# An antibody Fv against a rubrerythrin domain

The starting design was an antibody Fv set against a mostly helical surface of a rubrerythrin diiron-binding domain-containing protein from Anaeromicrobium. All structures and binding outcomes described here were computed, not measured.

Target: MKNEDILKDLLGTKTENQRMYNEFMIKSRNPELRKLFLDLRDDEMRYISELQQKIEKLEAKPNILSHVFSTRLNN

Starting Fv: VH: QVQLQQPGAELVQPGTSVRLSCKASGYTYTTDKIHWVKQRPGQGLEWIGEIFTFFGNTNYNEKFKTKATLTVDKSSSTAYMQLSSLTSEDSAVYYCTRSRVTLPRLDYWGQGTLVTVSA VL: DIQMTQSPASLSASVGETVTITCRASGNISIHLAWYQQKQGKSPQLLVYNAFFLRDGVPSRFSGSESGTQYSLKINSLQPEDFGSYYCQHDFNTPWTFGSGTKLELK

In silico complex, binder last:
């Protein structure tokens, strides 16, 4: 598995986590737990952004990498 | 700016206990784990364990389960490690270091506490 | 538990040389590997995370790579400030474990 495929799988996992924390935040009635899930969601969003930027930098190199990126990212 | 503050040194007697502190500043103390790492002089790094600051739950390296006890005081943003039944084998530098729960890398380190166990 | 086998234990090199340090994981860690630098008398510092990514402020002469369960740190064109000890560490599951370290010394 190429390094880019591993990063895209990790991006998918972090995206799923962000959605899960957002849902837990919305459903939680305890203010302390809501704050925790908000903070976890925001942390995941930062990591997602970091991963996206690193994948884009790899995609800016020779064309071999760019076609793999376009088939995975647009889900 | 994220900082982890540790006292520089502790001189202790064999058979006693010591509690090391690690005070965090410069970030929200809810979504991180505090890890503790041992380094004997001229030796490598050993992971002792971690504590999730929000819930206080811990995971220990099996080697250190009976030696170390990790706790946290959220109101003061301070993590603690108690080392029990001290012997000369416990003389080392002990680092606290941080990971975010969602970002498991050890991104900030304290300066370490030198524990010296001597009669 | 996953163990990290780091080699070499020590390495002598001159300024300007290129060196490579390796770690092998005893099981699959799926790029959950970090590299740390420790200069004499100082705390370890994170250099590389997720096997490939440089922490902000780390010079581009450092690079990480992966082949199966083997991970490498390469330092191109060594500078005087690069001498010290290097450790790999996996963060795939608990317990986290470090490699035994590589002491990089001026020849």
């Amino acid at each position: 598995m190429k390094n880019e495929d591993i990063l895209k799988d990790l991006l998918g996992t972090k995206t799923e986590n962000q959605r899960m924390y957002n849902e837990f935040m919305i459903k939680s009635r305890n203010p302390e737990l809501r704050k925790l899930f908000l903070d976890l969601r925001d942390d995941e969003m930062r990591y997602i952004s970091e991963l996206q930027q690193k994948i884009e930098k790899l995609e800016a190199k020779p064309n071999i990498l760019s076609h793999v990126f376009s088939t995975r990212l647009n889900n | 700016q994220v900082q982890l503050q540790q006292p520089g040194a502790e001189l202790v007697q064999p058979g006693t206990s010591v509690r090391l502190s690690c005070k965090a500043s410069g970030y929200t103390y809810t979504t991180d784990k505090i890890h503790w790492v041992k380094q004997r002089p001229g030796q490598g790094l050993e992971w002792i364990g971690e504590i999730f600051t929000f819930f206080g739950n811990t995971n220990y390296n099996e080697k250190f389960k009976t030696k170390a006890t990790l706790t946290v005081d959220k109101s003061s943003s301070t993590a603690y490690m108690q080392l029990s039944s001290l012997t000369s084998e416990d003389s080392a530098v002990y680092y606290c270091t941080r990971s975010r729960v969602t970002l498991p890398r050890l991104d900030y380190w304290g300066q370490g506490t030198l524990v010296t166990v001597s009669a | 538990d996953i163990q990290m086998t780091q080699s070499p234990a020590s390495l002598s090199a001159s300024v300007g040389e290129t060196v490579t340090i390796t770690c092998r994981a005893s099981g699959n860690i799926s790029i959950h590997l970090a590299w740390y630098q420790q200069k004499q008398g100082k705390s370890p510092q994170l250099l590389v995370y997720n096997a490939f990514f440089l922490r902000d402020g780390v010079p581009s002469r450092f690079s990480g790579s992966e082949s199966g369960t083997q991970y490498s740190l390469k330092i191109n064109s060594l500078q005087p400030e690069d001498f010290g000890s290097y450790y790999c560490q996996h963060d795939f599951n608990t317990p986290w474990t470090f490699g035994s370290g590589t002491k990089l010394e001026l020849k």

Heavy-chain residues are marked H:, light-chain residues L:, and target residues have no prefix; numbering is sequential along each chain. CDR-H1 and CDR-H2 covered the stretch from Glu32 to Asp43, CDR-H3 continued to Glu50, and CDR-L2 lay against Leu7, Leu51 and Lys54. Each step mutated the best design so far, called the template.

## Step 1

Here H:Phe52→Val + L:Phe53→Tyr was examined, and predicted binding was diminished. H:Phe52, in CDR-H2, had grazed Leu36, while L:Phe53, in CDR-L2, had packed against Leu7, Leu51 and Lys54. The variant could not be placed confidently, and the template was kept.

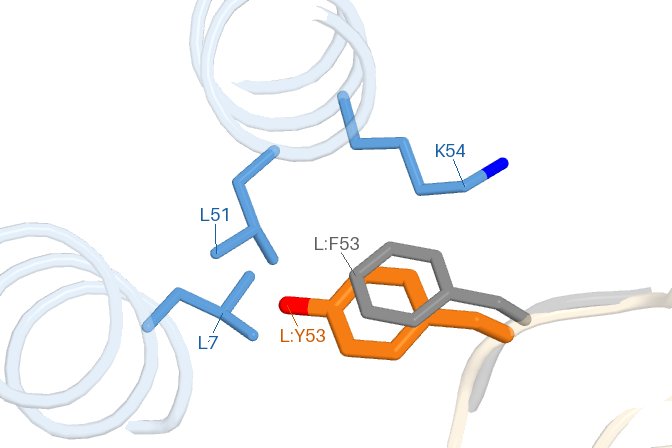
L:Phe53→Tyr overlaid on the template's pose near Leu7, Leu51 and Lys54, with the old side chain gray, the new orange and target residues blue. Each close-up shows one of several predicted models, with close polar atoms joined by dashes; only those that persist from model to model count as bonds in the text.

## Step 2

Carrying L:Ser30→Arg + L:Tyr49→Arg, the binder was predicted to bind worse than the template. L:Ser30, in CDR-L1, had brushed Ile6, and the framework residue L:Tyr49 had hydrogen-bonded to Glu50. Arginine can pair with glutamate, but no reliable pose emerged, and both mutations were dropped.

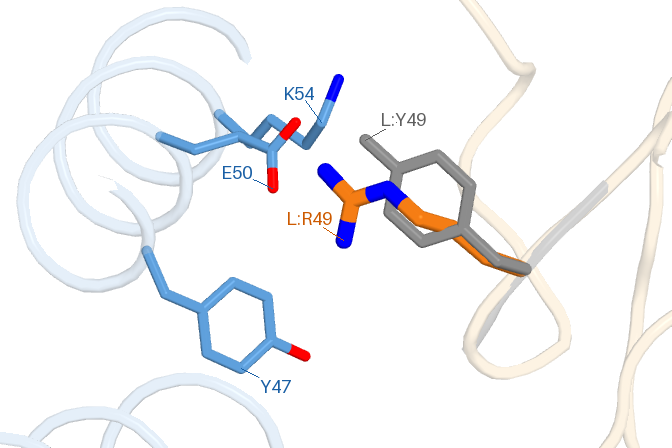
L:Tyr49→Arg overlaid on the template's pose near Tyr47, Glu50 and Lys54.

## Step 3

The L:Phe53→Tyr variant was expected to bind less avidly than the template. This mutation alone left the pose uncertain, perhaps because a hydroxyl suited the nonpolar surroundings of Leu7 and Leu51 poorly. Phenylalanine stayed.

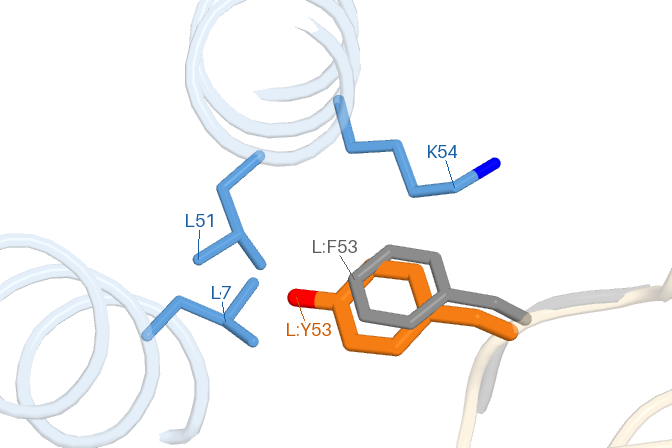
L:Phe53→Tyr overlaid on the template's pose beside Leu7, Leu51 and Lys54.

## Step 4

With H:Leu103→Gly, predicted binding was diminished. This CDR-H3 leucine had rested on Tyr47. Glycine removes that nonpolar surface and loosens the backbone, either of which might explain why no dependable pose remained. Leucine was retained.

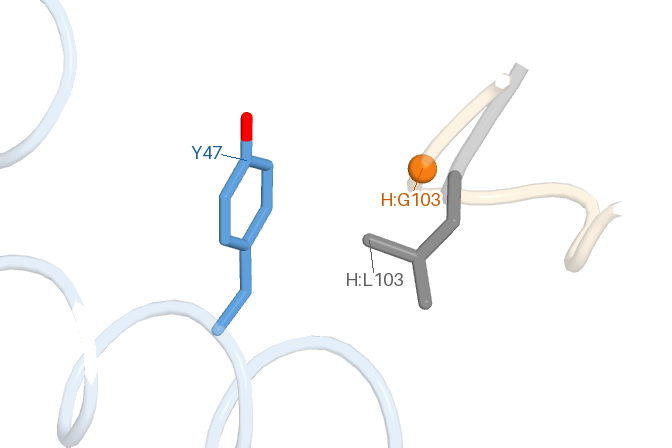
H:Leu103→Gly beside Tyr47.

## Step 5

Carrying H:Thr31→Ser + H:Thr102→His, the binder was predicted to bind far better and became the template. In CDR-H1, serine preserved threonine's packing and its hydrogen bond to Asp43. In CDR-H3, H:Thr102 had packed on Asp43 and Glu44 and made a backbone hydrogen bond with Lys14. Histidine instead hydrogen-bonded to Tyr21 and packed against Tyr21, Leu40 and Glu44. Its larger, polar ring plausibly suited this mixed surface, although neither mutation was tested alone.

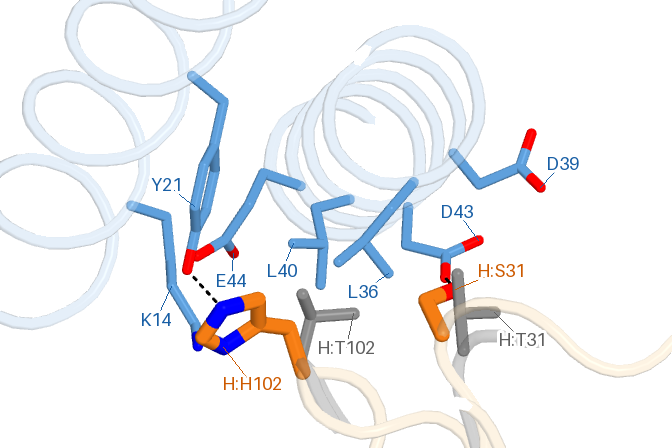
H:Thr31→Ser + H:Thr102→His among Lys14, Tyr21, Leu40, Asp43 and Glu44.

## Step 6

The H:Thr53→Val + L:His32→Asp variant was expected to bind more avidly and became the template. Neither original residue had touched the target consistently. The CDR-H2 valine still did not, and the CDR-L1 aspartate only grazed Tyr47. Elsewhere, H:Tyr29 and the H:Thr30 backbone engaged Asp39 as H:Ser31 released it. These contacts did not clearly explain the gain.

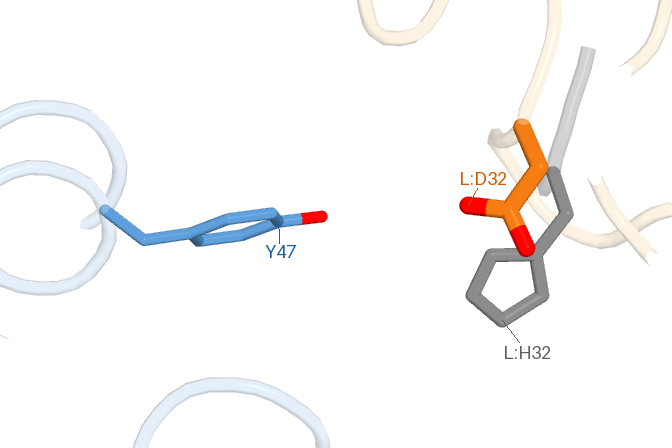
L:His32→Asp near Tyr47.

## Step 7

Here L:Phe52→Asp was examined, and predicted binding was enhanced. The CDR-L2 phenylalanine had packed against Asn3 and Lys54; aspartate formed a salt bridge with Lys54. Matching the lysine's charge apparently mattered more than covering it with a ring, even though L:Tyr49 lost its hydrogen bond to Glu50. This variant became the template.

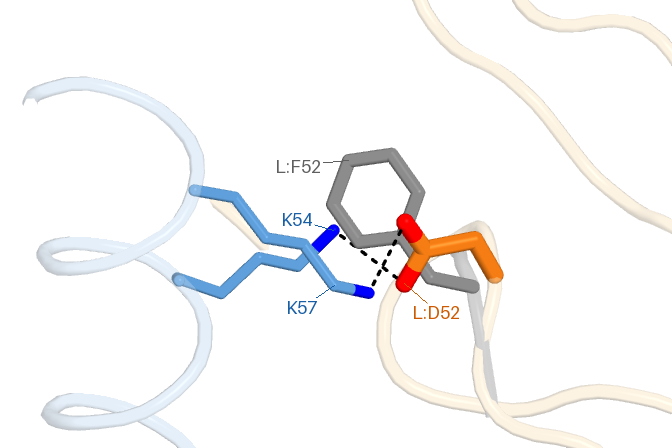
L:Phe52→Asp near Lys54 and Lys57, with the old binder overlaid on the new pose.

## Step 8

Carrying H:Tyr29→Asp + L:Phe92→Gly, the binder was predicted to bind like the template, which was kept. The CDR-H1 tyrosine had packed on Asp39. Aspartate gained a salt bridge with Lys35 but sat close to the like-charged Asp39, so attraction and repulsion may have cancelled. L:92, in CDR-L3, made no steady contact in either form.

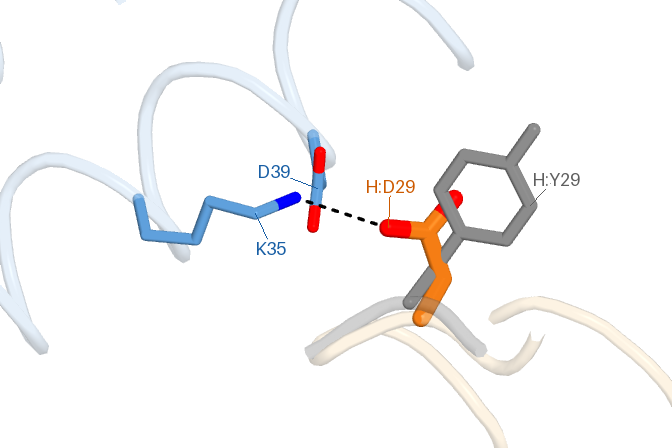
H:Tyr29→Asp with Lys35 and Asp39.

## Step 9

The H:Tyr29→Gly variant was expected to bind about as well as the template. Glycine scarcely reached Asp39, suggesting that the tyrosine's packing there contributed little. The template was unchanged.

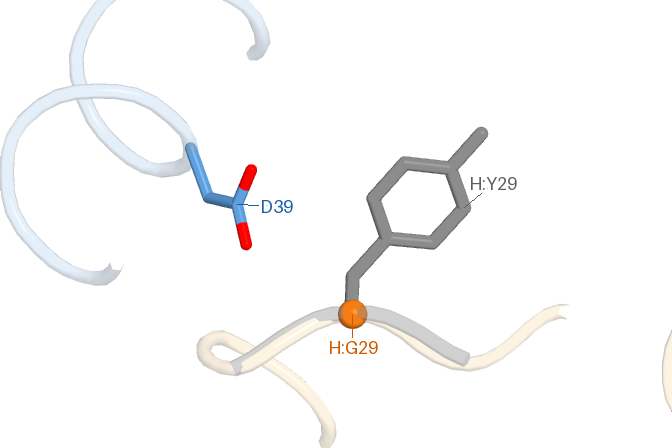
H:Tyr29→Gly beside Asp39.

## Step 10

With H:Phe54→Val, predicted binding was essentially unaffected. The CDR-H2 ring had covered Glu32, Leu33 and Leu36, whereas valine reached only Leu36. A small nonpolar contact seemed sufficient, but offered no reason to replace the template.

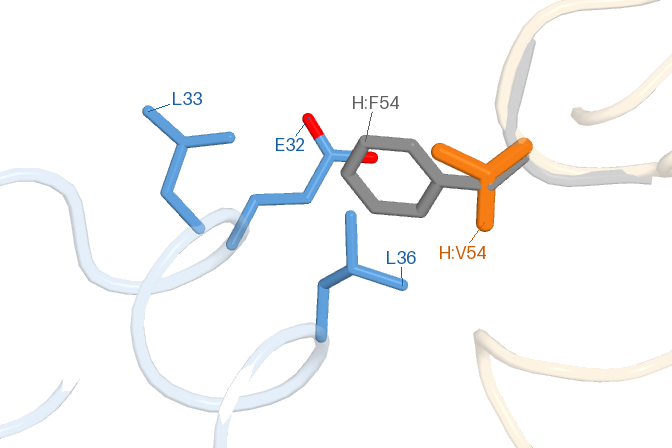
H:Phe54→Val facing Glu32, Leu33 and Leu36.

## Step 11

Carrying H:His102→Asp + L:Phe92→Leu, the binder was predicted to bind far worse and was discarded. Aspartate kept the hydrogen bond to Tyr21, but lost histidine's packing on Tyr21, Leu40 and Asp43 and brought negative charge close to Glu44. Since L:92 still made no steady contact, H:Asp102 was the likelier cause.

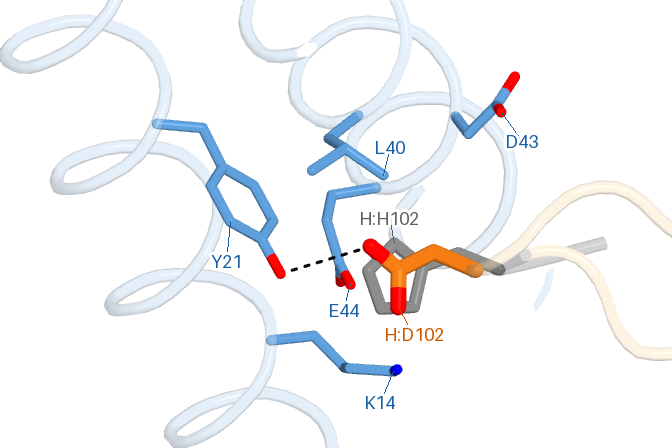
H:His102→Asp among Lys14, Tyr21, Leu40, Asp43 and Glu44.

## Step 12

The L:Asp32→His + L:Asp52→Phe variant was expected to bind far less avidly. In the template, L:Asp32 had come to hydrogen-bond with Tyr47; histidine merely brushed Tyr47 and Leu10. Phenylalanine traded the Lys54 salt bridge for packing on Asn3 and Lys54. Hydrogen bonds regained by L:Tyr49 and L:Asn50 apparently could not compensate, and both aspartates stayed.

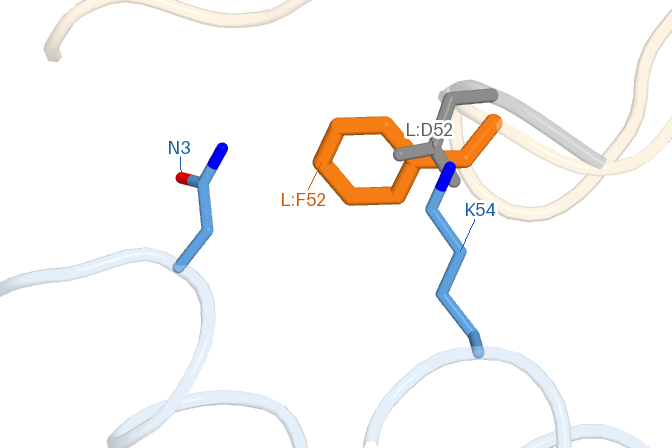
L:Asp52→Phe near Asn3 and Lys54, with the old binder overlaid on the new pose.

## Step 13

Here H:Ser31→Phe + L:Phe53→Ala was examined, and predicted binding was greatly diminished, with no trustworthy pose. Serine had packed on Leu40 and hydrogen-bonded to Asp43, a bond that phenylalanine's side chain cannot make. Alanine removed a ring that by then lay against Glu50, Gln53 and Lys54. Either change could have been responsible, and neither was kept.

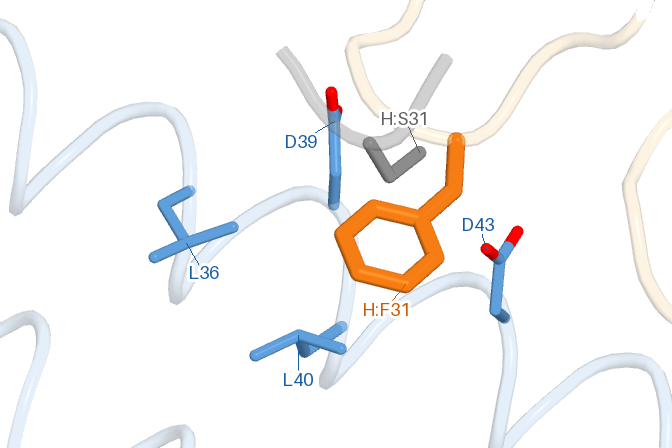
H:Ser31→Phe near Leu36, Asp39, Leu40 and Asp43.

## Step 14

Carrying L:Asp52→Phe + L:Phe92→Tyr, the binder was predicted to bind worse and was set aside. Packing again replaced the Lys54 salt bridge, and L:Asp32 lost its bond to Tyr47, while L:92 remained without steady contact. The result agreed with the preference for aspartate at L:52 seen in step 7.

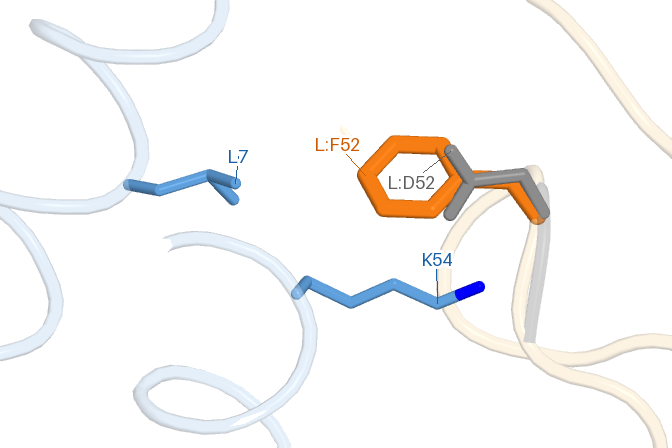
L:Asp52→Phe near Leu7 and Lys54, with the old binder overlaid on the new pose.

## Step 15

The H:Leu103→Phe + L:Asn50→Ser variant was expected to bind far less avidly and was rejected. Leucine had nestled among Asp43, Arg46 and Tyr47; phenylalanine lay against Arg46 and Glu50 instead. The CDR-L2 serine preserved asparagine's hydrogen bonds with Glu50 and Lys54. Together with step 4, this suggested that H:103 needed to pack on Tyr47, although the serine could not be cleared.

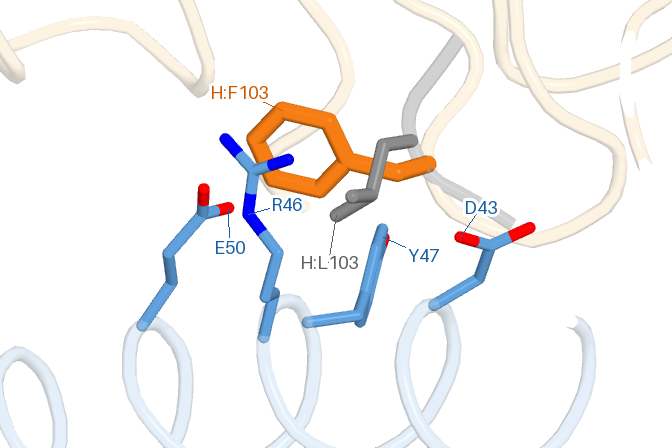
H:Leu103→Phe among Asp43, Arg46, Tyr47 and Glu50.

## Step 16

With H:Pro104→Leu + H:Arg105→Asp, predicted binding was greatly diminished, so the template stood. The CDR-H3 arginine had formed a salt bridge with Glu50 despite lying near Arg46; aspartate made no lasting contact. Neither residue at H:104 touched the target steadily, but losing proline may also have altered the loop.

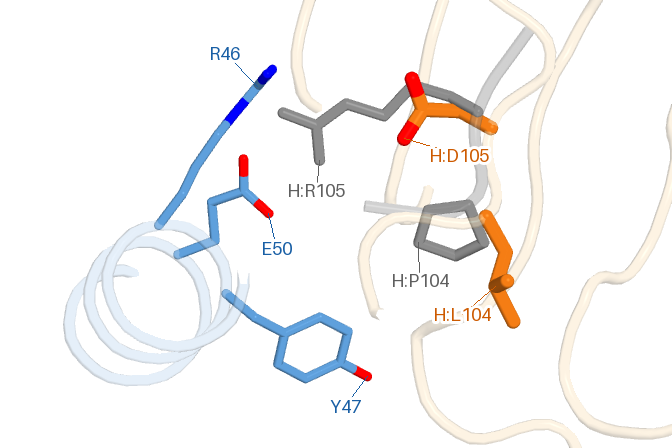
H:Pro104→Leu + H:Arg105→Asp near Arg46, Tyr47 and Glu50.

## Step 17

Carrying L:Tyr49→Leu + L:Asn50→Tyr, the binder was predicted to bind better and became the template. L:Tyr49 had packed on Glu50, whereas leucine met Leu73 in the target's C-terminal loop. L:Tyr50 kept hydrogen bonds with Glu50 and Lys54 and added packing on Tyr47 and Glu50. L:Asp52 also reached Lys57 and Ser70, though L:Asp32 lost its bond to Tyr47. The added nonpolar contact may have helped, but the two mutations could not be separated.

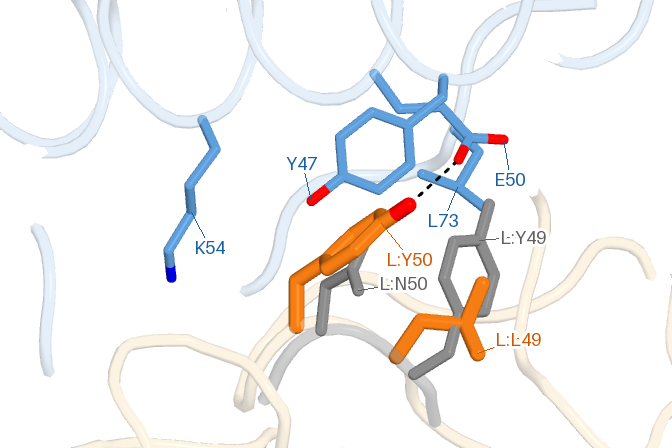
L:Tyr49→Leu + L:Asn50→Tyr near Tyr47, Glu50, Lys54 and Leu73, with the old binder overlaid on the new pose.

## The final design

The best design combined the mutations of steps 5, 6, 7 and 17. It had a confidently modelled interface and was predicted to bind far better than the starting Fv.

Final Fv: VH: QVQLQQPGAELVQPGTSVRLSCKASGYTYTSDKIHWVKQRPGQGLEWIGEIFVFFGNTNYNEKFKTKATLTVDKSSSTAYMQLSSLTSEDSAVYYCTRSRVHLPRLDYWGQGTLVTVSA VL: DIQMTQSPASLSASVGETVTITCRASGNISIDLAWYQQKQGKSPQLLVLYADFLRDGVPSRFSGSESGTQYSLKINSLQPEDFGSYYCQHDFNTPWTFGSGTKLELK

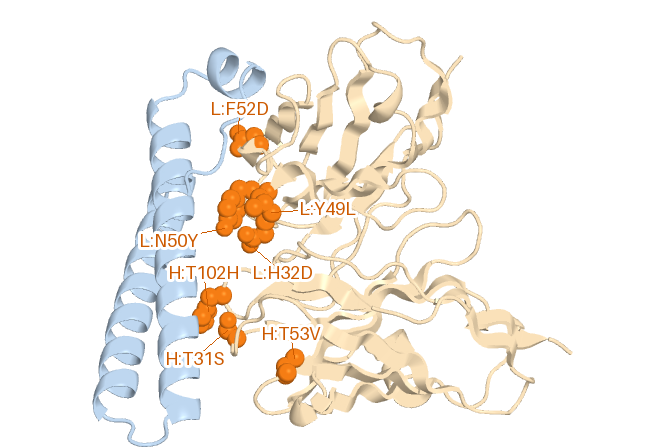
The final complex, with the target pale blue, the binder pale orange and mutated side chains as orange spheres.

## What the predictions favored

Along the acidic stretch from Asp39 to Glu50, the predictions favored a small hydroxyl side chain at H:31 for Asp43, histidine at H:102 between Tyr21 and Glu44, leucine at H:103 against Tyr47, and arginine at H:105 for Glu50. In the light chain they favored aspartate at L:52 facing Lys54 and Lys57, phenylalanine at L:53, and leucine at L:49 paired with tyrosine at L:50. H:29 and H:54 tolerated smaller residues.

The predictions disfavored glycine at H:103, tyrosine at L:53 and phenylalanine at L:52. Evidence from paired mutations also argued, less directly, against bulky rings at H:31 or H:103 and against negative charge at H:102 or H:105, where the target already presented carboxylates.